Engineer: The target is a DUF952 domain-containing protein from Actinomycetes: MQIFHLARAADWQAAQASGAYTTSTRTASLAEEGFIHASTAEQLDGTARRFYSDETAPLVVLVLDDAVIEAAGTTVRHEAASDSQSYPHIFGAIDPAWVLDARPARFDGTGALRY

The starting antibody Fv, numbered sequentially along each chain, is: VH: EVKLHQSGAELVNPGASVKISCKAPGYTDNEHYSEWVKQRPGHGLEWIGEILMYVGAANYNEKFKDKATFTADTSSNTAYMQLSSLTSDDSAVYYCAKDDFDYWGQGTTVTVSS VL: DIELTQSPSSMYASLGERVTITCKASQDLYNALNWFQQKPGKSPKTLIYHASKLFDGVPSRFSGSGSGQDYSLIISSLEFEDMGIYYCLQDNAVPLTFGGGTKLELK

Co-folded model of the target and the binder:
Amino acid sequence: MQIFHLARAADWQAAQASGAYTTSTRTASLAEEGFIHASTAEQLDGTARRFYSDETAPLVVLVLDDAVIEAAGTTVRHEAASDSQSYPHIFGAIDPAWVLDARPARFDGTGALRY
Amino acid sequence: EVKLHQSGAELVNPGASVKISCKAPGYTDNEHYSEWVKQRPGHGLEWIGEILMYVGAANYNEKFKDKATFTADTSSNTAYMQLSSLTSDDSAVYYCAKDDFDYWGQGTTVTVSS
Amino acid sequence: DIELTQSPSSMYASLGERVTITCKASQDLYNALNWFQQKPGKSPKTLIYHASKLFDGVPSRFSGSGSGQDYSLIISSLEFEDMGIYYCLQDNAVPLTFGGGTKLELK
Repeated sequence: MQIFHLARAADWQAAQASGAYTTSTRTASLAEEGFIHASTAEQLDGTARRFYSDETAPLVVLVLDDAVIEAAGTTVRHEAASDSQSYPHIFGAIDPAWVLDARPARFDGTGALRY
Repeated sequence: EVKLHQSGAELVNPGASVKISCKAPGYTDNEHYSEWVKQRPGHGLEWIGEILMYVGAANYNEKFKDKATFTADTSSNTAYMQLSSLTSDDSAVYYCAKDDFDYWGQGTTVTVSS
Repeated sequence: DIELTQSPSSMYASLGERVTITCKASQDLYNALNWFQQKPGKSPKTLIYHASKLFDGVPSRFSGSGSGQDYSLIISSLEFEDMGIYYCLQDNAVPLTFGGGTKLELK
């Protein structure tokens, strides 16, 4: 199943150089959270509006597949949040080779994420 | 008035490739994107895609996914679009644009000989 | 893909006339709708962004209105230099799409 991670472009750039993406949210690392936050396609716009609406730095949507991640030995779990939805959590660093596509993303004039 | 400078006109054989450049003489922080647009004679405008230059992340119109490839050279603030396997349908004027289409290049005419 | 339908596809108008060009989208755009003018032999130029905001340096006789799926470009008093082709563009969703254009000719 495809899952999505909204990243600052600078963090994705750094991961391509280092070989590992370790940012969970724009304020927390994988080490601090224990996992990297992700979204389903249906959840992505809500996540972006709630947590990134004031972001002025360029954003990128990382397209992933939980089967590819798990085949590489990293666990992906769908875990319930306070809003009663279950969100995918990636329990390890993202290898840039797992990224199926990296899509530029930005908010339009109405606050909707365009990618 | 900022103007983008595109490489010159191309006359090419079918099956060849061309690479069009687009350079800004200056830019602001919000000019990281480069947009590419096709216009055939007597036709409207078609969006080919866009690239976020410093990470190489791109969105392609599915129609052009096997035709166009975007690259960038951030040290020279130059975006590139390569068109491959050219046919007569690829004969058009190609534009680059930046900063949400606020700035456009002058266009590059590609003519594929029949 | 979001389809944009411009109306009319072409028109004649006299100097000083009020001109209205419409752009109808196949789904809500949330005001992510832009207007461009292309004069013969020239690159397109931005007129209106975010449905109604006038781009810097564009004459005040140009205005944009609309919301949801229905948007309009208005020229309050047509001038000779306004001859050309007008396009709408949506940037709400990828792929970005243009309307088919409206050719504006003087009587």

Where do they meet?

Analyst: Target Arg106 forms salt bridges with VH Glu35, Glu50 and Asp100. The VH CDR-H2 loop covers target Pro104 and a helix bearing Ala9, Trp12 and Gln13, while VL reaches target Thr110 and Arg114. All structures and binding changes here are computational predictions, not observations.

Engineer: What happens with serine in place of VH Glu35 and lysine in place of VH Glu50?

Analyst: Computed binding goes down sharply. Both glutamates pair with target Arg106, and the variant has no reliable pose. Removing two acids and adding a positive charge probably makes this patch inhospitable to arginine.

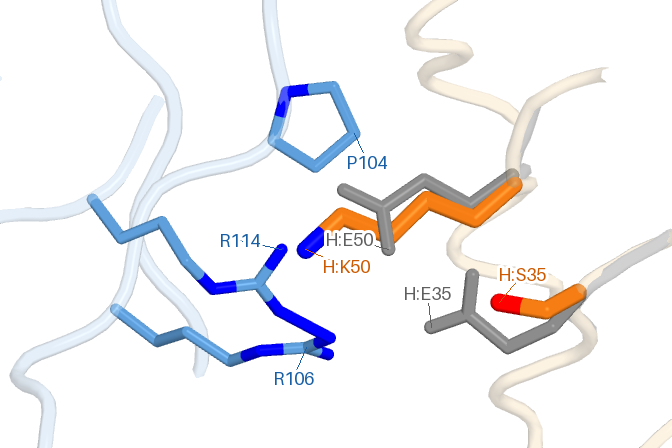
VH Ser35 and Lys50 near target Arg106, with old side chains gray, new ones orange and target residues blue. Dashes in these pictures mark polar contacts in a single prediction; the description keeps to bonds found in a majority of the models.

Engineer: And valine in place of VL Ala32, with tyrosine in place of VL Asp91?

Analyst: The pair ranks lower. Ala32 has no steady contact, and Asp91 hydrogen-bonds through its backbone to target Arg114. Losing an acid near that arginine may hurt, but the new pose is too uncertain to tell.

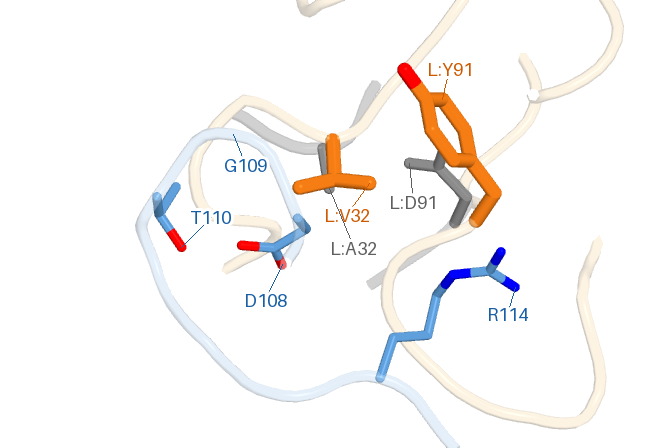
VL Val32 and Tyr91 with target Gly109 and Arg114.

Engineer: What about serine in place of VH Gly56 and phenylalanine in place of VL Leu96?

Analyst: The ranking holds level. Neither residue at VH 56 engages the target. Phe96 packs against target Arg106, whereas leucine only grazes Arg114, but contacts from VH Tyr54 and Asn59 disappear, perhaps canceling the benefit.

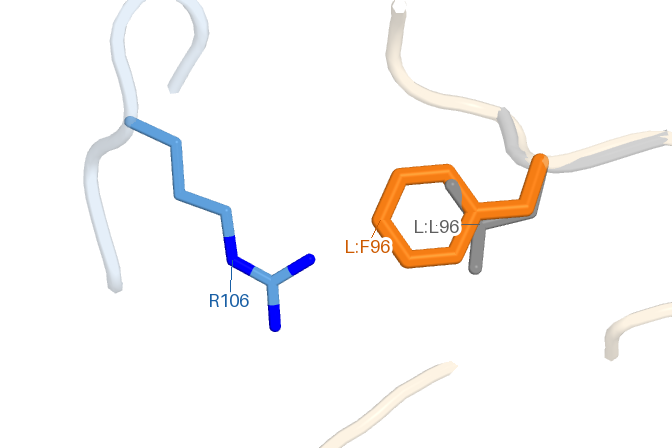
VL Phe96 beside target Arg106.

Engineer: How does tyrosine in place of VH Leu52 fare with glycine in place of VH Asp100?

Analyst: It is a large predicted loss, with no dependable pose. Leu52 rests against target Pro58 and Pro104, where a ring may be too bulky, and glycine cannot replace the Asp100 salt bridge to target Arg106. Either mutation could be responsible.

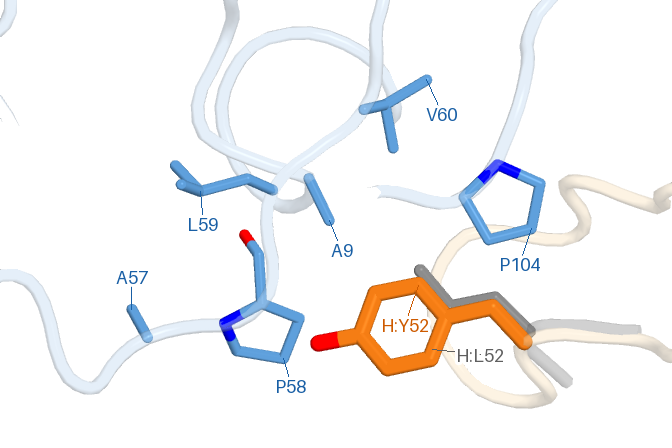
VH Tyr52 with target Pro58 and Pro104.

Engineer: Suppose we put valine in place of VH Ala58 and tryptophan in place of VL Val94?

Analyst: Computed binding is essentially unchanged. VH 58 stays peripheral. Trp94 spreads over target Pro104 through Arg106, Arg114 and Tyr115, far beyond valine's reach. However, VH Tyr54 and Val55 lose target Ala9 as VH Glu31 picks it up, and VH Asn59 loses a hydrogen bond, suggesting a trade.

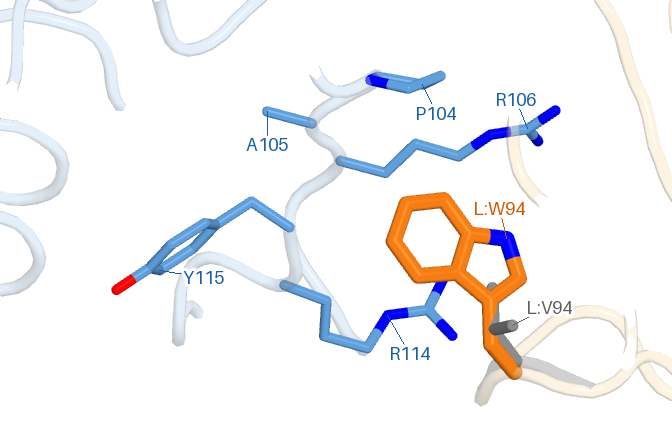
VL Trp94 among target Pro104, Arg106, Arg114 and Tyr115.

Engineer: And threonine in place of VH Val55, with arginine in place of VL Asn92?

Analyst: These rank about the same as the parent sequence. Thr55 gives up packing on target Trp12 and Gln13 but makes a backbone hydrogen bond to Gln16. Arg92 turns a marginal contact into a salt bridge with target Asp108 and a hydrogen bond to Thr110. The polar gains may just offset the lost packing.

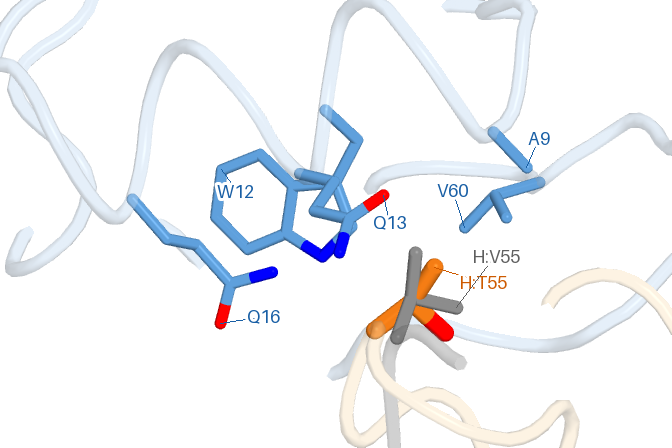
VH Thr55 near target Ala9, Trp12 and Gln16.

Engineer: What of phenylalanine in place of VH Leu52 and leucine in place of VH Asn59?

Analyst: The calculation strongly disfavors them and settles on no clear pose. Leucine lacks the amide with which Asn59 hydrogen-bonds to target Arg103 and the Pro104 backbone. A ring at VH 52 may again crowd the target's prolines.

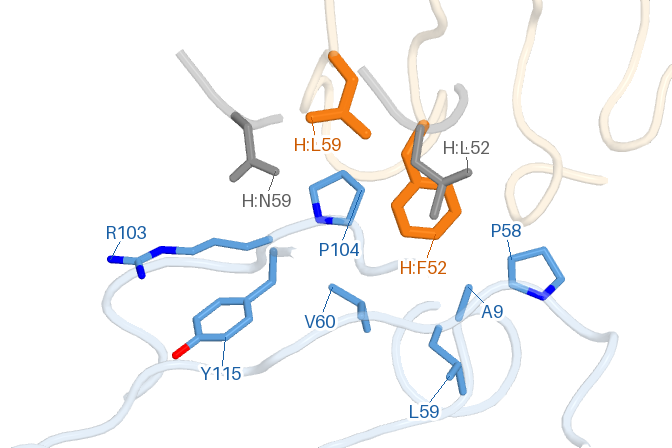
VH Phe52 and Leu59 with target Pro58, Arg103 and Pro104.

Engineer: How about aspartate in place of VL Asn92 and leucine in place of VL Val94?

Analyst: That brings a large predicted gain and becomes the parent sequence. Both old residues make only glancing contact. Leu94 packs on target Arg114 and Tyr115, plausibly thanks to its longer reach. Asp92 hydrogen-bonds to the target's Gly109 backbone and, through its own backbone, to Arg114, despite the like charge of nearby Asp108. VH Val55 also gains a backbone hydrogen bond to target Gln16. The credit cannot be divided between the mutations.

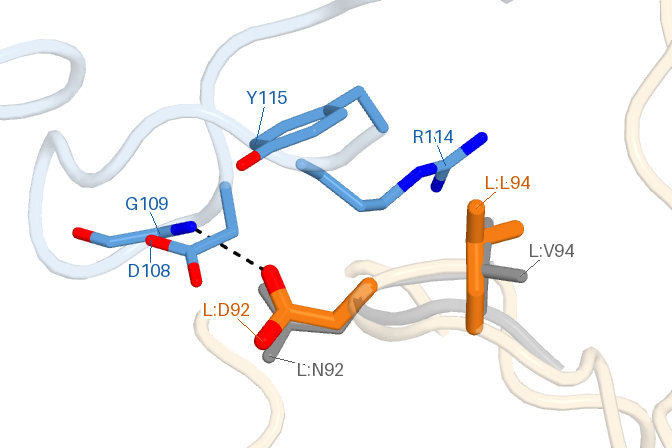
VL Asp92 and Leu94 with target Asp108, Gly109, Arg114 and Tyr115.

Engineer: What follows from glutamate in place of VH Tyr33 and methionine in place of VH Val55?

Analyst: The variant ranks far lower. Glu33 forms a salt bridge with target Arg106 but gives up the ring's packing on that residue and Pro104. Met55 still touches the helix, while VH Tyr54 loses its packing there. Added charge pairing apparently cannot replace those surfaces.

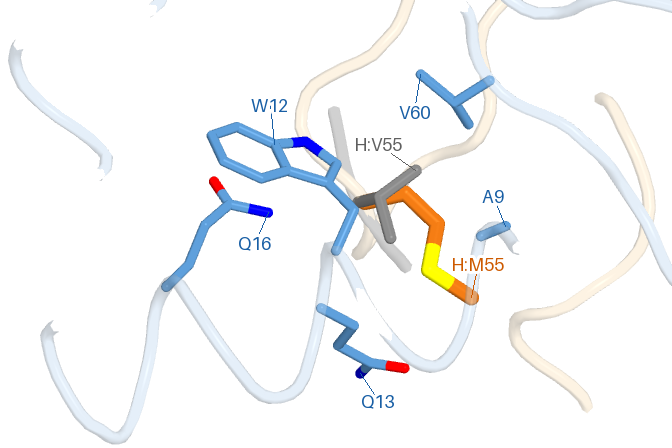
VH Met55 beside target Ala9, Trp12, Gln13 and Gln16.

Engineer: And glutamate in place of VH Tyr33 with phenylalanine in place of VL Leu94?

Analyst: Computed binding goes down. Phe94 keeps leucine's partners, target Arg114 and Tyr115, whereas Glu33 merely brushes target Pro104. The missing VH ring is the likelier cause, though it is not isolated.

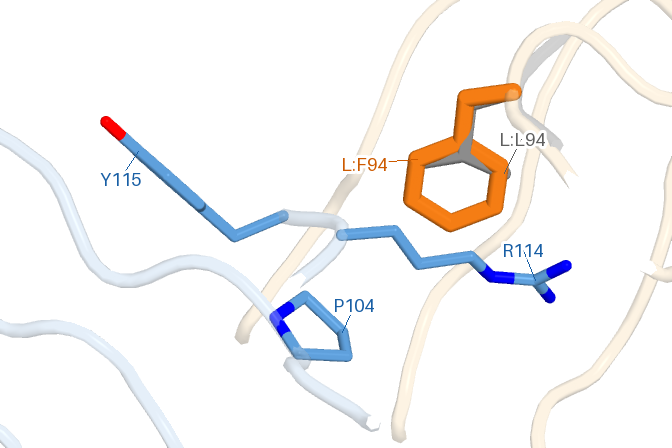
VL Phe94 with target Arg114 and Tyr115.

Engineer: What about phenylalanine in place of VH Tyr54 and isoleucine in place of VL Leu94?

Analyst: This is a predicted loss. Phe54 keeps the packing on target Ala9 and Gln13 and adds a backbone hydrogen bond, and Ile94 retains leucine's partners. VH Ala57 slips off target Arg103, but the contacts do little to explain the result.

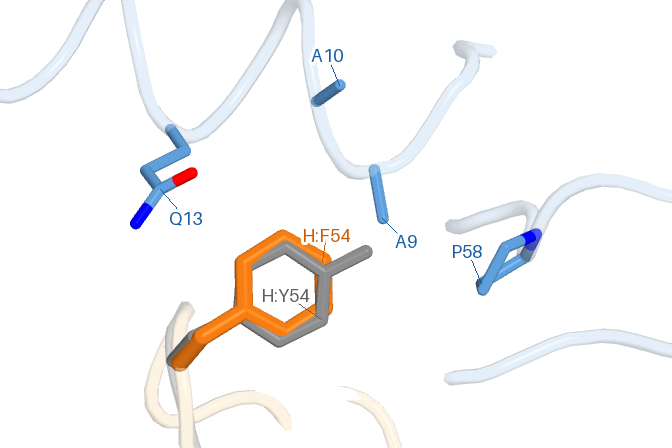
VH Phe54 beside target Ala9 and Gln13.

Engineer: How does proline in place of VH Val55 do with tyrosine in place of VL Leu94?

Analyst: It is heavily disfavored by the calculation, and the pose is unresolved. Proline lacks a backbone NH and restricts the loop, which could disrupt valine's hydrogen bond to target Gln16. Tyrosine may also disturb the packing on target Arg114 and Tyr115.

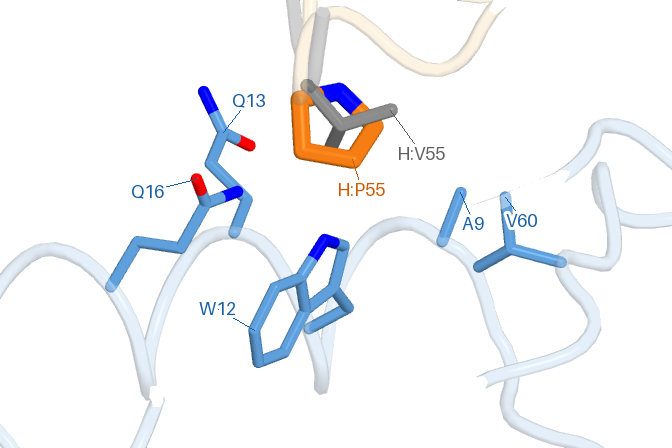
VH Pro55 near target Trp12, Gln13 and Gln16.

Engineer: And phenylalanine in place of VH Tyr54, this time with tyrosine in place of VL Ala32?

Analyst: The pair ranks higher, and both mutations enter the parent sequence. Tyr32 reaches target Gly109, which alanine does not, and Phe54 repeats its helix contacts. Since Phe54 appears in both a loss and a gain, its partner mutations probably make the difference.

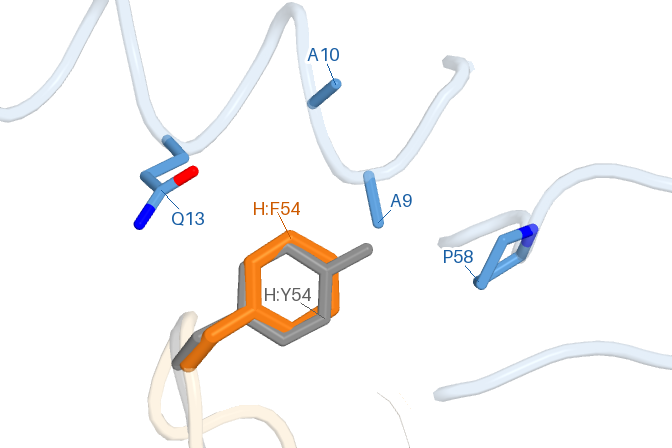
VH Phe54 with target Ala9, Ala10 and Gln13.

Engineer: What happens with glutamate in place of VH Ala57 and leucine in place of VH Asn59?

Analyst: Computed binding drops steeply, leaving no trustworthy pose. Ala57 lies against target Ala102 and Pro104, where a long, charged side chain may fit poorly. Leu59 again removes the amide that hydrogen-bonds to this strand.

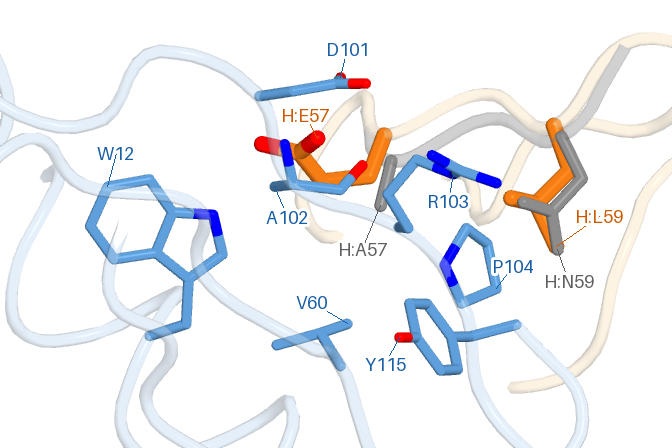
VH Glu57 and Leu59 along target Ala102, Arg103 and Pro104.

Engineer: And phenylalanine in place of VH Tyr33, with glutamine in place of VL Asp92?

Analyst: There is no clear predicted change, so neither is kept. Phe33 preserves the packing on target Pro104 and Arg106, suggesting the hydroxyl is dispensable. Gln92 keeps the bond to target Gly109 and replaces the like-charge encounter with a hydrogen bond to Asp108, but loses the backbone bond to Arg114.

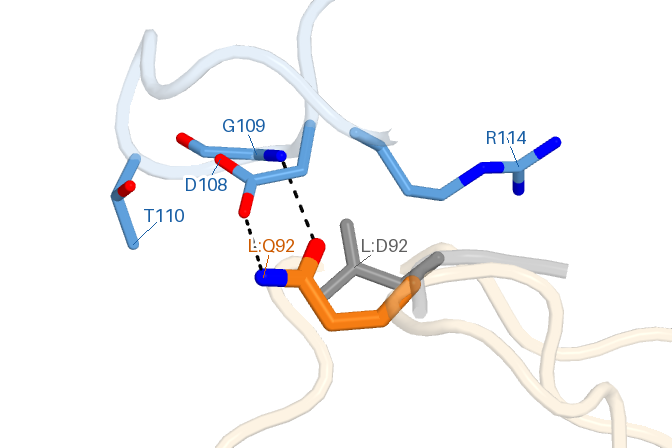
VL Gln92 with target Asp108, Gly109 and Arg114.

Engineer: What of lysine in place of VH Glu50 and valine in place of VL Asp91?

Analyst: The predicted loss is large, and no convincing pose emerges. In this parent sequence Glu50 only skirts target Arg106 and Arg114, while Asp91 bonds to Arg114 through its backbone. The shift toward positive charge probably repels those arginines.

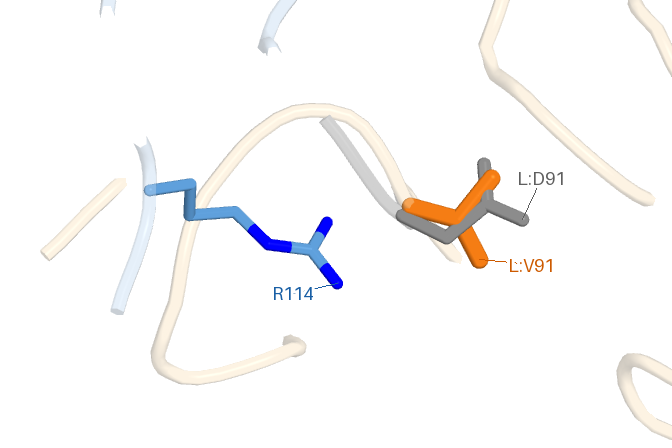
VL Val91 beside target Arg114.

Engineer: How about leucine in place of VL Tyr32 and lysine in place of VL Ala93?

Analyst: The calculation favors this pair, and both carry forward. Where Ala93 just brushes target Arg114, Lys93 forms a salt bridge with target Asp108. VL Asp91 gains a salt bridge to Arg114, and VH Leu52 packs on target Pro58. Leu32 makes less contact with target Gly109 than tyrosine, so lysine is the likelier contributor, though it is not tested alone.

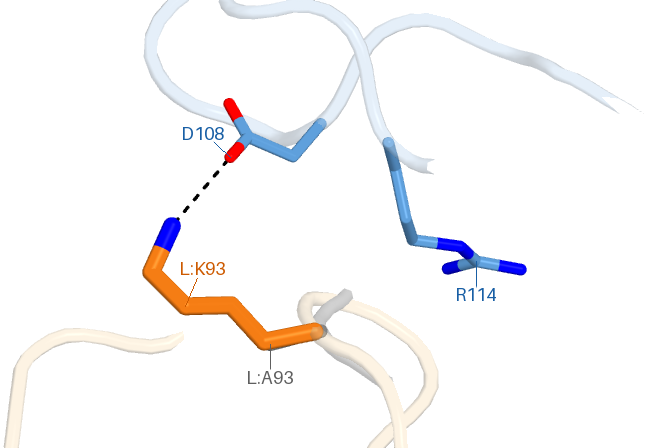
VL Lys93 with target Asp108 and Arg114.

Engineer: Which design is best overall?

Analyst: That one, which ranks far above the start and has a confidently predicted interface. It carries VH Phe54 and VL Leu32, Asp92, Lys93 and Leu94.

Its sequence is: VH: EVKLHQSGAELVNPGASVKISCKAPGYTDNEHYSEWVKQRPGHGLEWIGEILMFVGAANYNEKFKDKATFTADTSSNTAYMQLSSLTSDDSAVYYCAKDDFDYWGQGTTVTVSS VL: DIELTQSPSSMYASLGERVTITCKASQDLYNLLNWFQQKPGKSPKTLIYHASKLFDGVPSRFSGSGSGQDYSLIISSLEFEDMGIYYCLQDDKLPLTFGGGTKLELK

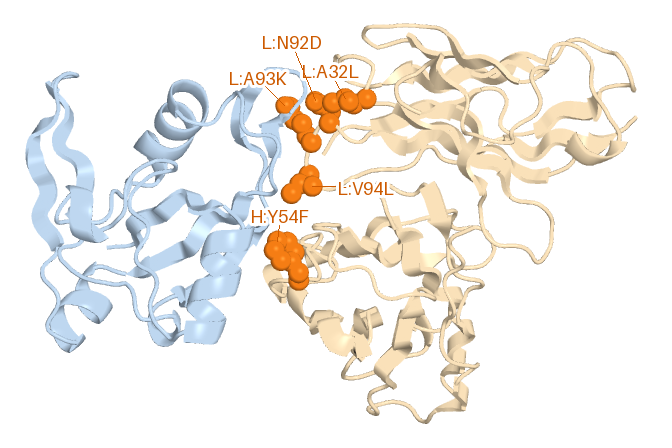
The final complex, with the target pale blue, the binder pale orange and side chains that differ from the start as orange spheres.

Engineer: So what does this target want from a binder?

Analyst: The predictions favor acids around its arginines: VH Glu35, Glu50 and Asp100 for Arg106, and VL Asp91 for Arg114. Target Pro104 suits an aromatic ring at VH 33, leucine at VH 52, a small residue at VH 57 and asparagine's hydrogen bonds at VH 59. The helix takes a ring at VH 54 and valine at VH 55. On VL, the favored combination is a hydrogen-bonding residue at 92, lysine at 93 facing target Asp108, and leucine at 94 against target Arg114 and Tyr115.

Because the mutations come in pairs, the cautions are inferences: avoid removing those acids, and avoid lysine at VH 50, glutamate at VH 33 or 57, rings at VH 52, proline at VH 55 and leucine at VH 59.